Designing a nanobody against a periplasmic or secreted lipoprotein

The target, a periplasmic or secreted lipoprotein or possibly one domain of it, had this sequence: MRLPRNLSGQRLIYLLKIFGYQVTRQTGSHIRLTTLEMGEHHMTIPQHNALRVGTLSVILTDVAQHFQMSKEEVIEQLFKDEP

The starting nanobody, numbered sequentially rather than by an antibody scheme, was: EVQLVESGGGLVQPGGSLRLSCAASGFTFRDYFMSWVRQAPGKGLEWIGRILVPGFTRYNPSLKSLVTISRDNSKNTLYLQMNSLRAEDTATYYCAREDINRNRIVEYSLDAIDYWGQGTTVTVSS

Structure prediction before any mutation:
């Protein structure tokens, strides 16, 4: 599964809801997400129309580490229905 | 046309184990959080736990040692395994579907539930 090229920050925020992430703060162009699943965890997502691949990769690694999954497993869960 | 049908309830001895099943239809099961809720006779609803789309679980802390929730997306089926049952676990057990858009950062809320099953009754009796 490859990373999407044109994923917006808003679309990523929506997709991350499957891991229980919800918006808890917005500061300028950045949105803070919080999940209680597998323990409390926070992340910050830039509100860009297209996330850079490096930024997306770091976010997915952070999710994977929290949920004790491989990065590939996170990608499969988030993007299984993406074109 | 969303349907949730629980089964596997019945009479069980104290200390025993029981697995409940919930057959889901009318929606794309793998895309939804699912939960179990119970109601003892004459009591209010008690949230047992939930299972996320990726399969991670969170439990009511008072029940965490007694229950395990699992799902089989290929069979559209949710499971509740209960062990070391006590008389106080006598209740009607409900399968429930959660809307991820109504989920909030709160510990134990029924507010996200949009569909309920009919329930299956478990009686724990000597």
């Amino acid at each position: 599964m490859r990373l999407p090229r044109n994923l917006s920050g808003q679309r990523l925020i929506y997709l991350l809801k499957i891991f229980g992430y919800q918006v808890t703060r917005q500061t300028g162009s950045h949105i803070r997400l919080t999940t209680l699943e597998m323990g409390e965890h926070h992340m910050t997502i830039p509100q860009h129309n297209a996330l850079r691949v490096g930024t997306l990769s770091v976010i997915l690694t952070d999710v994977a580490q929290h949920f004790q999954m491989s990065k590939e497993e996170v990608i499969e869960q988030l993007f299984k229905d993406e074109p | 046309e969303v349907q949730l049908v629980e089964s596997g309830g019945g009479l069980v001895q104290p200390g025993g184990s029981l697995r409940l099943s919930c057959a889901a239809s009318g929606f794309t099961f793998r895309d939804y959080f699912m939960s179990w809720v119970r109601q003892a006779p004459g009591k209010g609803l008690e949230w047992i736990g939930r299972i996320l789309v990726p399969g991670f679980t969170r439990y009511n802390p008072s029940l965490k040692s007694l229950v395990t929730i699992s799902r089989d997306n290929s069979k559209n089926t949710l499971y509740l395994q209960m062990n070391s049952l006590r008389a106080e676990d006598t209740a009607t057990y409900y399968c429930a579907r959660e809307d991820i858009n109504r989920n909030r950062i709160v510990e134990y809320s029924l507010d996200a539930i949009d569909y309920w099953g009919q329930g299956t009754t478990v009686t724990v009796s000597s």

All structures were computer models, and the effects on binding were predicted from them rather than measured.

The first step combined Arg50Ala and Leu52Asn in the nanobody's CDR2 loop with Ile105Phe in CDR3, and scored below the starting design. Arg50 had formed a salt bridge with target Glu37, Leu52 had rested against target Phe19 and Glu37, and Ile105 had lain across target Gln22, Thr34 and Leu36. The variant could not be placed reliably, so lost charge pairing and nonpolar contact were only plausible causes. The starting design remained the incumbent.

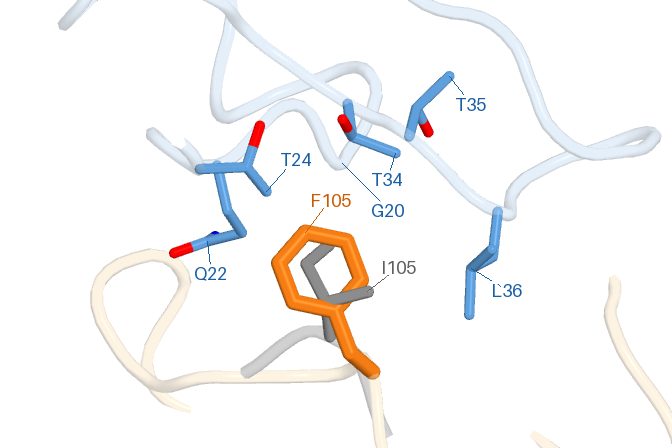
Ile105Phe near target Gln22, Thr34 and Leu36, with the old side chain gray, the new one orange and target residues blue. In every panel, a dashed line is a polar contact in that particular model; the text follows the consensus of the predictions, so the two can differ.

Next, Asn101Leu, Asn103Ser and Tyr108Asp, all in CDR3, ranked worse than the incumbent. Asn101 had hydrogen-bonded to target Lys17, whereas Asn103 had only grazed target Gln22 and Tyr108 had no consistent partner. A leucine side chain cannot form hydrogen bonds, but without a dependable model of the new complex, no single replacement could be blamed.

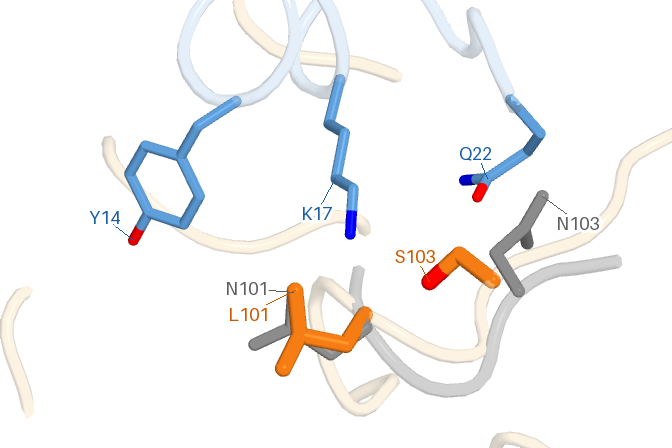
Asn101Leu and Asn103Ser, overlaid on the earlier pose, near target Tyr14, Lys17 and Gln22.

Phe56Met, alone in CDR2, was predicted to impair binding. The phenylalanine had sat against a hydrophobic patch formed by target Phe19, Met38, Phe67 and Met69. Methionine is also nonpolar, but it is flexible and lacks a flat ring. Its position was uncertain, though the result suggested that this patch needed shape as well as hydrophobicity.

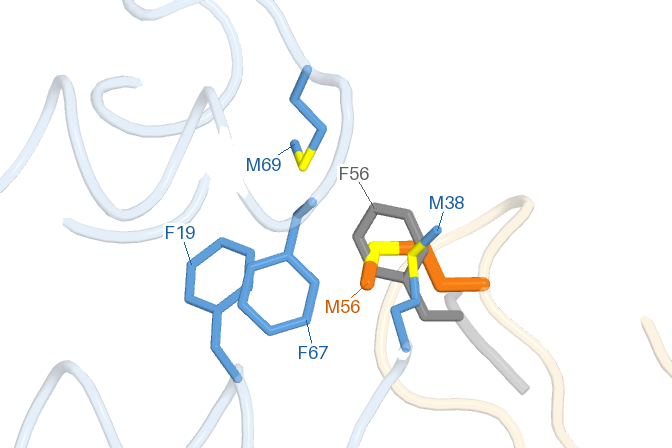
Phe56Met beside target Phe19, Met38, Phe67 and Met69.

Phe33Asp in CDR1, with Ile100Asp and Val106Tyr in CDR3, scored below the incumbent. Phe33 had covered target Ile18 and Gly20, Ile100 had leaned on target Lys17 and made a backbone hydrogen bond to Gln22, and Val106 had brushed target Leu36. No trustworthy arrangement emerged for the variant. Burying aspartates where nonpolar groups had been may have been costly, since charged groups give up water reluctantly.

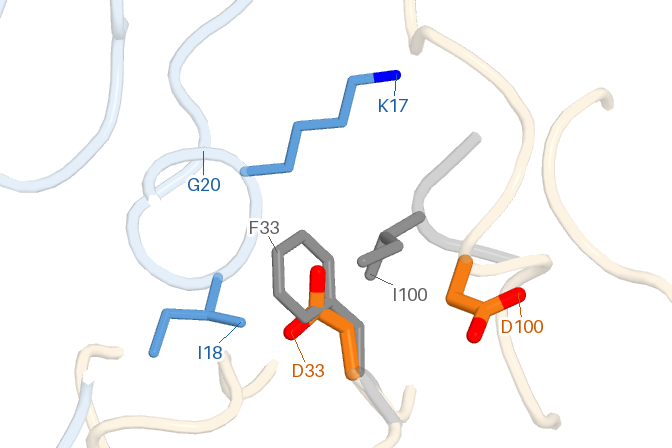
Phe33Asp and Ile100Asp, overlaid on the earlier pose, near target Lys17, Ile18 and Gly20.

Asp31Arg and Phe33Ser in CDR1, with Val53Pro in CDR2, ranked far better, and all three were carried forward. Asp31 had sat near the like charge of target Asp81, whereas Arg31 lay against target Leu15. Ser33 gave up the ring's contacts with target Ile18 and Gly20, and Pro53 met Ile18 as valine had. In CDR3, Ile100 gained contact with target Tyr14 and moved its backbone hydrogen bond from target Gln22 to Lys17, while Asn101 lost its bond to that lysine. Relief of charge repulsion, less bulk at position 33 and a stiffer CDR2 could each have helped, but this step did not separate them.

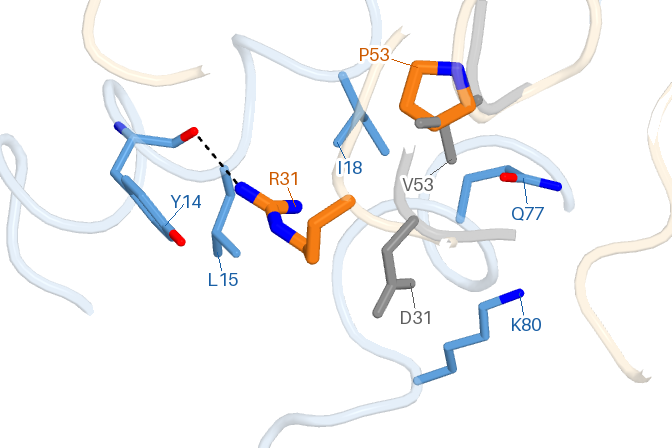
Asp31Arg and Val53Pro with target Tyr14, Leu15, Ile18, Gln77 and Lys80.

Arg30Lys, Pro54Leu and Arg102Asn, one in each CDR, scored below the new incumbent. Arg30 had formed a salt bridge with target Asp81, which Lys30 scarcely reached. Leu54 kept the proline's contacts with target Ile18, Phe19 and Gln77, and Asn102 kept a backbone hydrogen bond to target Lys17. However, nanobody Leu52 and Phe56 both came away from target Phe19, and Phe56 also left Met69. New contacts with target Glu37 and Val23 apparently did not make up for these losses.

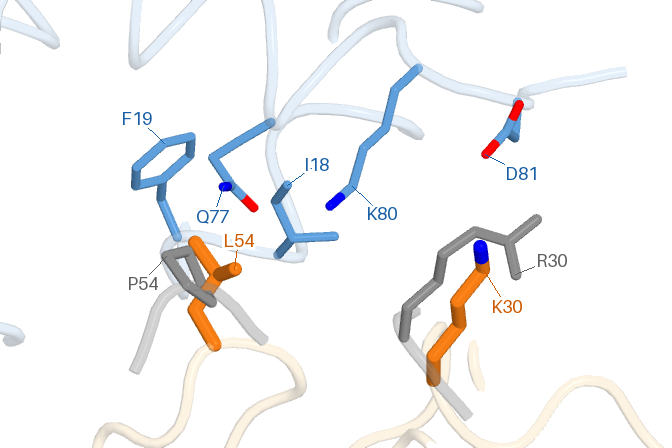
Pro54Leu and Arg30Lys with target Ile18, Phe19, Gln77, Lys80 and Asp81.

Lengthening a CDR3 amide side chain with Asn103Gln was predicted to improve binding, and the variant became the incumbent. Local contacts did not explain why: asparagine had skimmed target Gln22 and Val23, and glutamine skimmed only Gln22. Elsewhere, nanobody Arg31 left target Leu15 for a salt bridge with Glu82, Ile100 exchanged its backbone hydrogen bond to target Lys17 for packing against it, and Phe56 lost target Met69. The benefit may have been indirect.

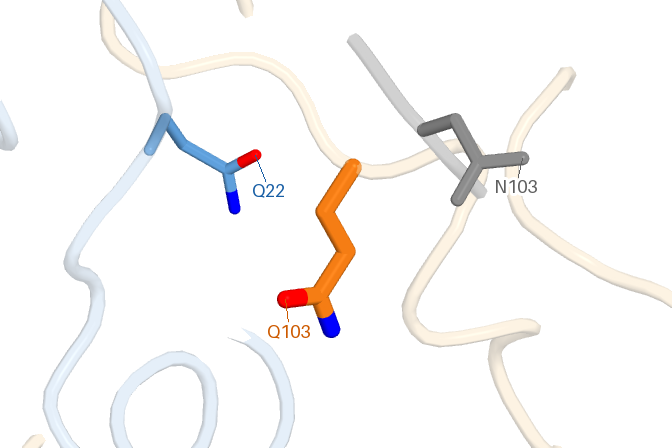
Asn103Gln beside target Gln22, with the earlier nanobody overlaid on the new pose.

The combination of Arg31Asp, Ser33Trp and Ile105Val ranked far worse. Arg31 had bonded to the backbone of target Lys80 and paired with Glu82, but Asp31 made only glancing contact with target Tyr14 and Ile18. The shorter Val105 kept target Gln22 and Leu36 but lost Thr34, and nanobody Pro54 lost target Gln77. Trp33 added contact with target Gly20 and a hydrogen bond to the Lys17 backbone, and nanobody Ile100 regained its own bond to that lysine. New contacts thus did not guarantee a better design.

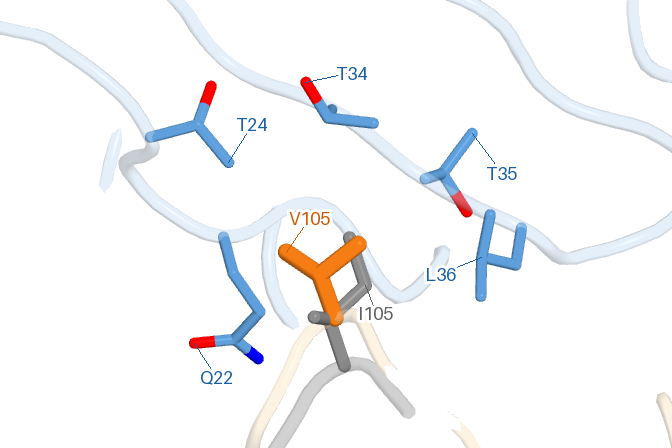
Ile105Val near target Gln22, Thr34 and Leu36.

On its own, Pro53Ser scored below the incumbent. Both residues lay against target Ile18, and nanobody Arg58 even gained a hydrogen bond to the backbone of target Leu36, so the contacts did not account for the decline. Proline's ring may have held CDR2 in a useful shape, or suited the nonpolar isoleucine better than a hydroxyl did.

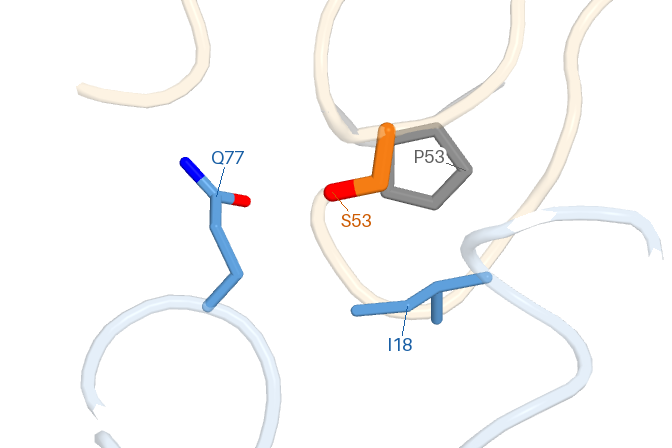
Pro53Ser beside target Ile18 and Gln77.

Phe56Glu was predicted to impair binding severely. The ring had nestled against target Phe19, Met38 and Phe67, and the variant had no well-defined position on the target. A carboxylate would be poorly solvated in that patch and might also be repelled by nearby target Glu37.

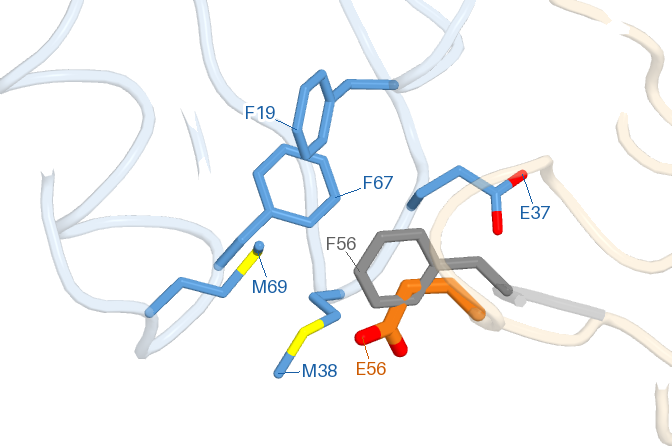
Phe56Glu among target Phe19, Glu37, Met38 and Phe67.

The opposite charge, introduced by Phe56Arg, scored far below the incumbent. Arginine could in principle have paired with target Glu37, but no convincing complex was found. With methionine, glutamate and arginine all ranking worse than phenylalanine, the simplest inference was that the patch preferred an uncharged aromatic ring.

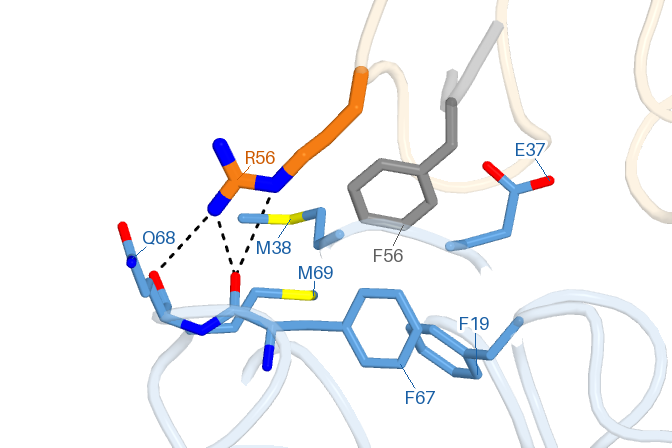
Phe56Arg among target Phe19, Glu37, Met38 and Phe67.

A step joining Arg30Lys to the reversions Ser33Phe and Pro53Val ranked far worse. Arg30 had lain along target Lys80 and hydrogen-bonded to its backbone, whereas Lys30 made only marginal contact there. Phe33 reached target Lys17, Ile18 and Gly20, and Val53 still met Ile18. Because nanobody Arg31 was retained, it was evidently not sufficient to preserve the incumbent's standing, although the cost could not be divided among the three replacements.

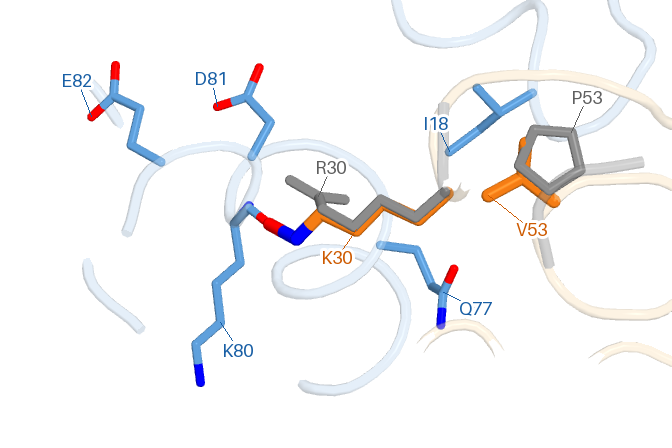
Arg30Lys and Pro53Val with target Ile18, Gln77, Lys80 and Asp81.

In CDR3, Ile105Pro scored below the incumbent. Isoleucine had spanned target Gln22, Thr34 and Leu36, while proline reached only Leu36. Losing the two strand residues probably mattered, and proline may also have constrained the loop unfavorably.

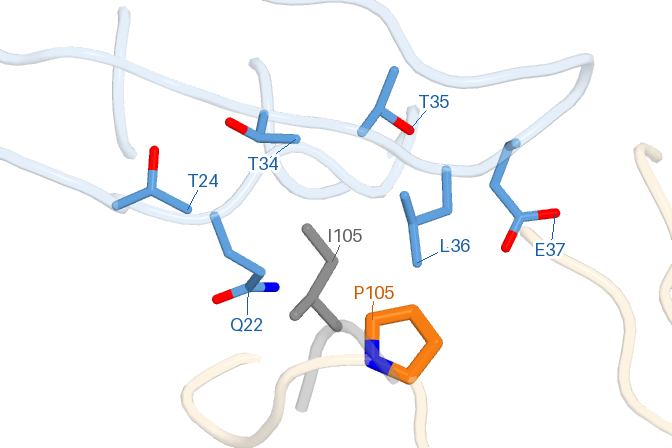
Ile105Pro near target Gln22, Thr34 and Leu36.

Tested alone, Arg31Asp ranked worse. The arginine's hydrogen bond to the target Lys80 backbone and its salt bridge with Glu82 disappeared. Aspartate paired with Lys80 instead, but also sat close to target Asp81, suggesting that this acidic stretch was a poor home for another negative charge. The decline was smaller than when Ser33Trp and Ile105Val had accompanied it, implying that one or both had added to that loss.

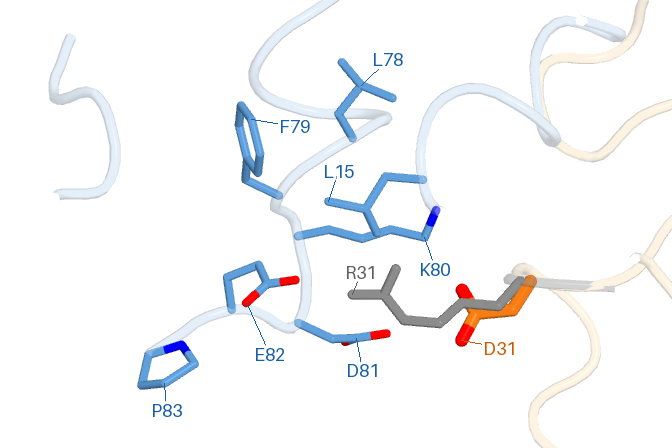
Arg31Asp beside target Lys80, Asp81 and Glu82.

The conservative replacement Leu52Met was predicted to impair binding. Methionine touched the same target residues, Phe19 and Glu37. Farther away, nanobody Arg30 gained a hydrogen bond to the target Gln77 backbone and Arg31 lost its salt bridge with target Glu82. These changes gave no clear explanation, though branched leucine may have fitted more snugly than flexible methionine.

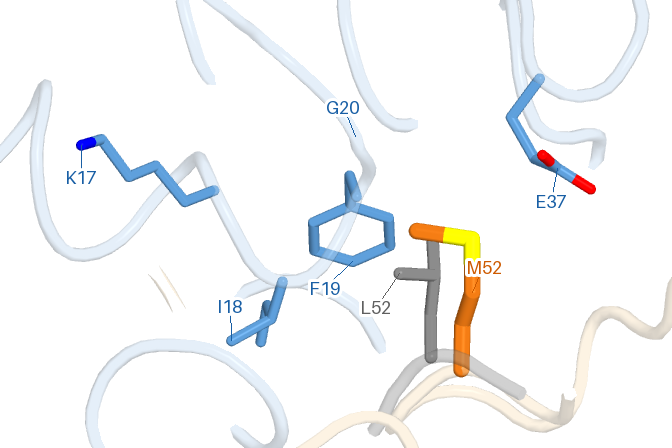
Leu52Met near target Ile18, Phe19 and Glu37.

Ile100Leu scored above the incumbent and took its place. Both isomers rested on target Tyr14 and Lys17, but neighboring nanobody Asn101 now met Tyr14 too. Moving the side-chain branch away from the backbone may have let CDR3 settle better against this helix. The salt bridge between nanobody Arg31 and target Glu82 was lost here as well, so it was not essential to a better ranking.

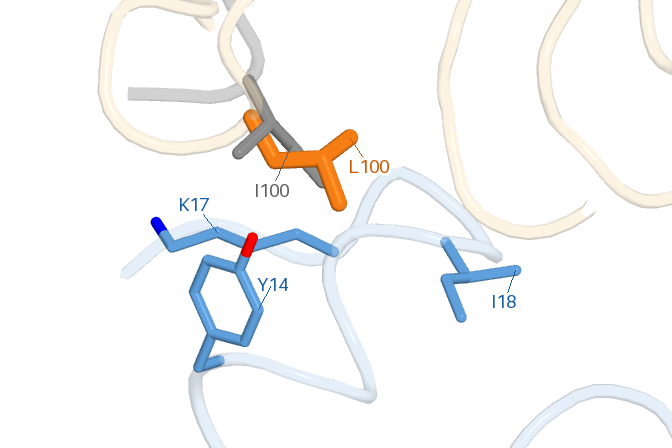
Ile100Leu against target Tyr14, Lys17 and Ile18.

Together, Arg30Ser, Arg31Leu and Leu52Asn ranked far worse. Arg30 had hydrogen-bonded to the target backbone at Glu76 and Lys80, and Arg31 at Leu78 and Lys80, while Leu52 had covered target Phe19 and Glu37. The variant's placement was unresolved. It removed long hydrogen-bond donors and put a polar amide at a nonpolar contact, and either change could have contributed.

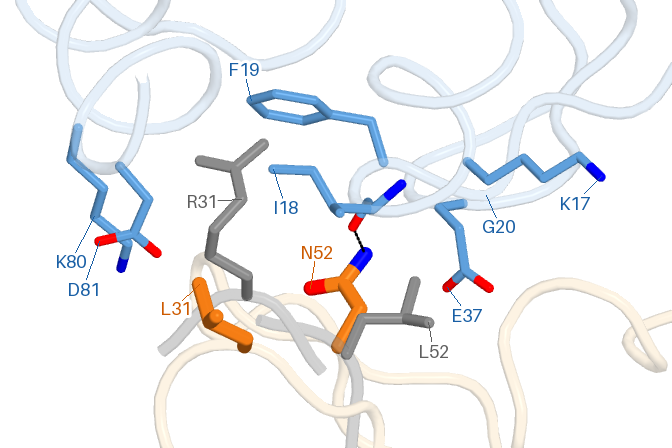
Arg31Leu and Leu52Asn with target Phe19, Glu37, Lys80 and Asp81.

The best design carried Asp31Arg, Phe33Ser, Val53Pro, Ile100Leu and Asn103Gln. It ranked far better than the start, and its interface was predicted with moderate confidence.

Its sequence was: EVQLVESGGGLVQPGGSLRLSCAASGFTFRRYSMSWVRQAPGKGLEWIGRILPPGFTRYNPSLKSLVTISRDNSKNTLYLQMNSLRAEDTATYYCAREDLNRQRIVEYSLDAIDYWGQGTTVTVSS

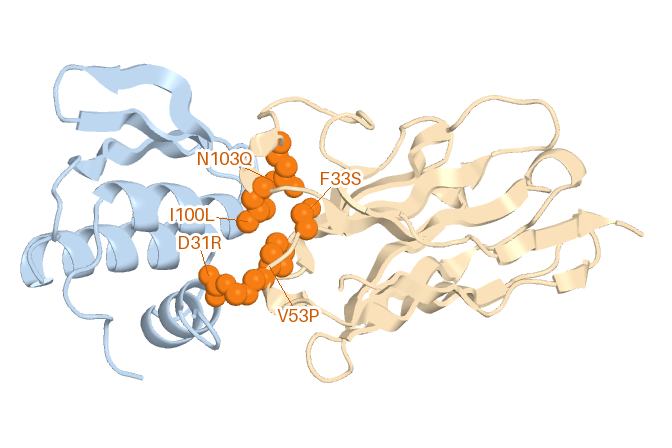
The whole final complex, with the target pale blue, the nanobody pale orange and side chains that differ from the start as orange spheres.

The predictions favored a nonpolar CDR2 surface, with aromatic Phe56 against target Phe19, Met38 and Phe67, Leu52 against target Phe19, and prolines at 53 and 54 against target Ile18. Beside these, nanobody Arg50 and Arg58 paired with target Glu37, although neither they nor Pro54 were tested alone. In CDR1, the favored design had arginines at 30 and 31 donating hydrogen bonds to the target backbone between Glu76 and Lys80, and a small residue at 33, with only position 31 tested in isolation. In CDR3, the predictions preferred leucine at 100 against target Tyr14 and Lys17, glutamine at 103, and isoleucine at 105 across target Gln22, Thr34 and Leu36. Among single replacements, they weighed most heavily against a charge at 56, and also against aspartate at 31, methionine at 52 or 56, serine at 53 and proline at 105.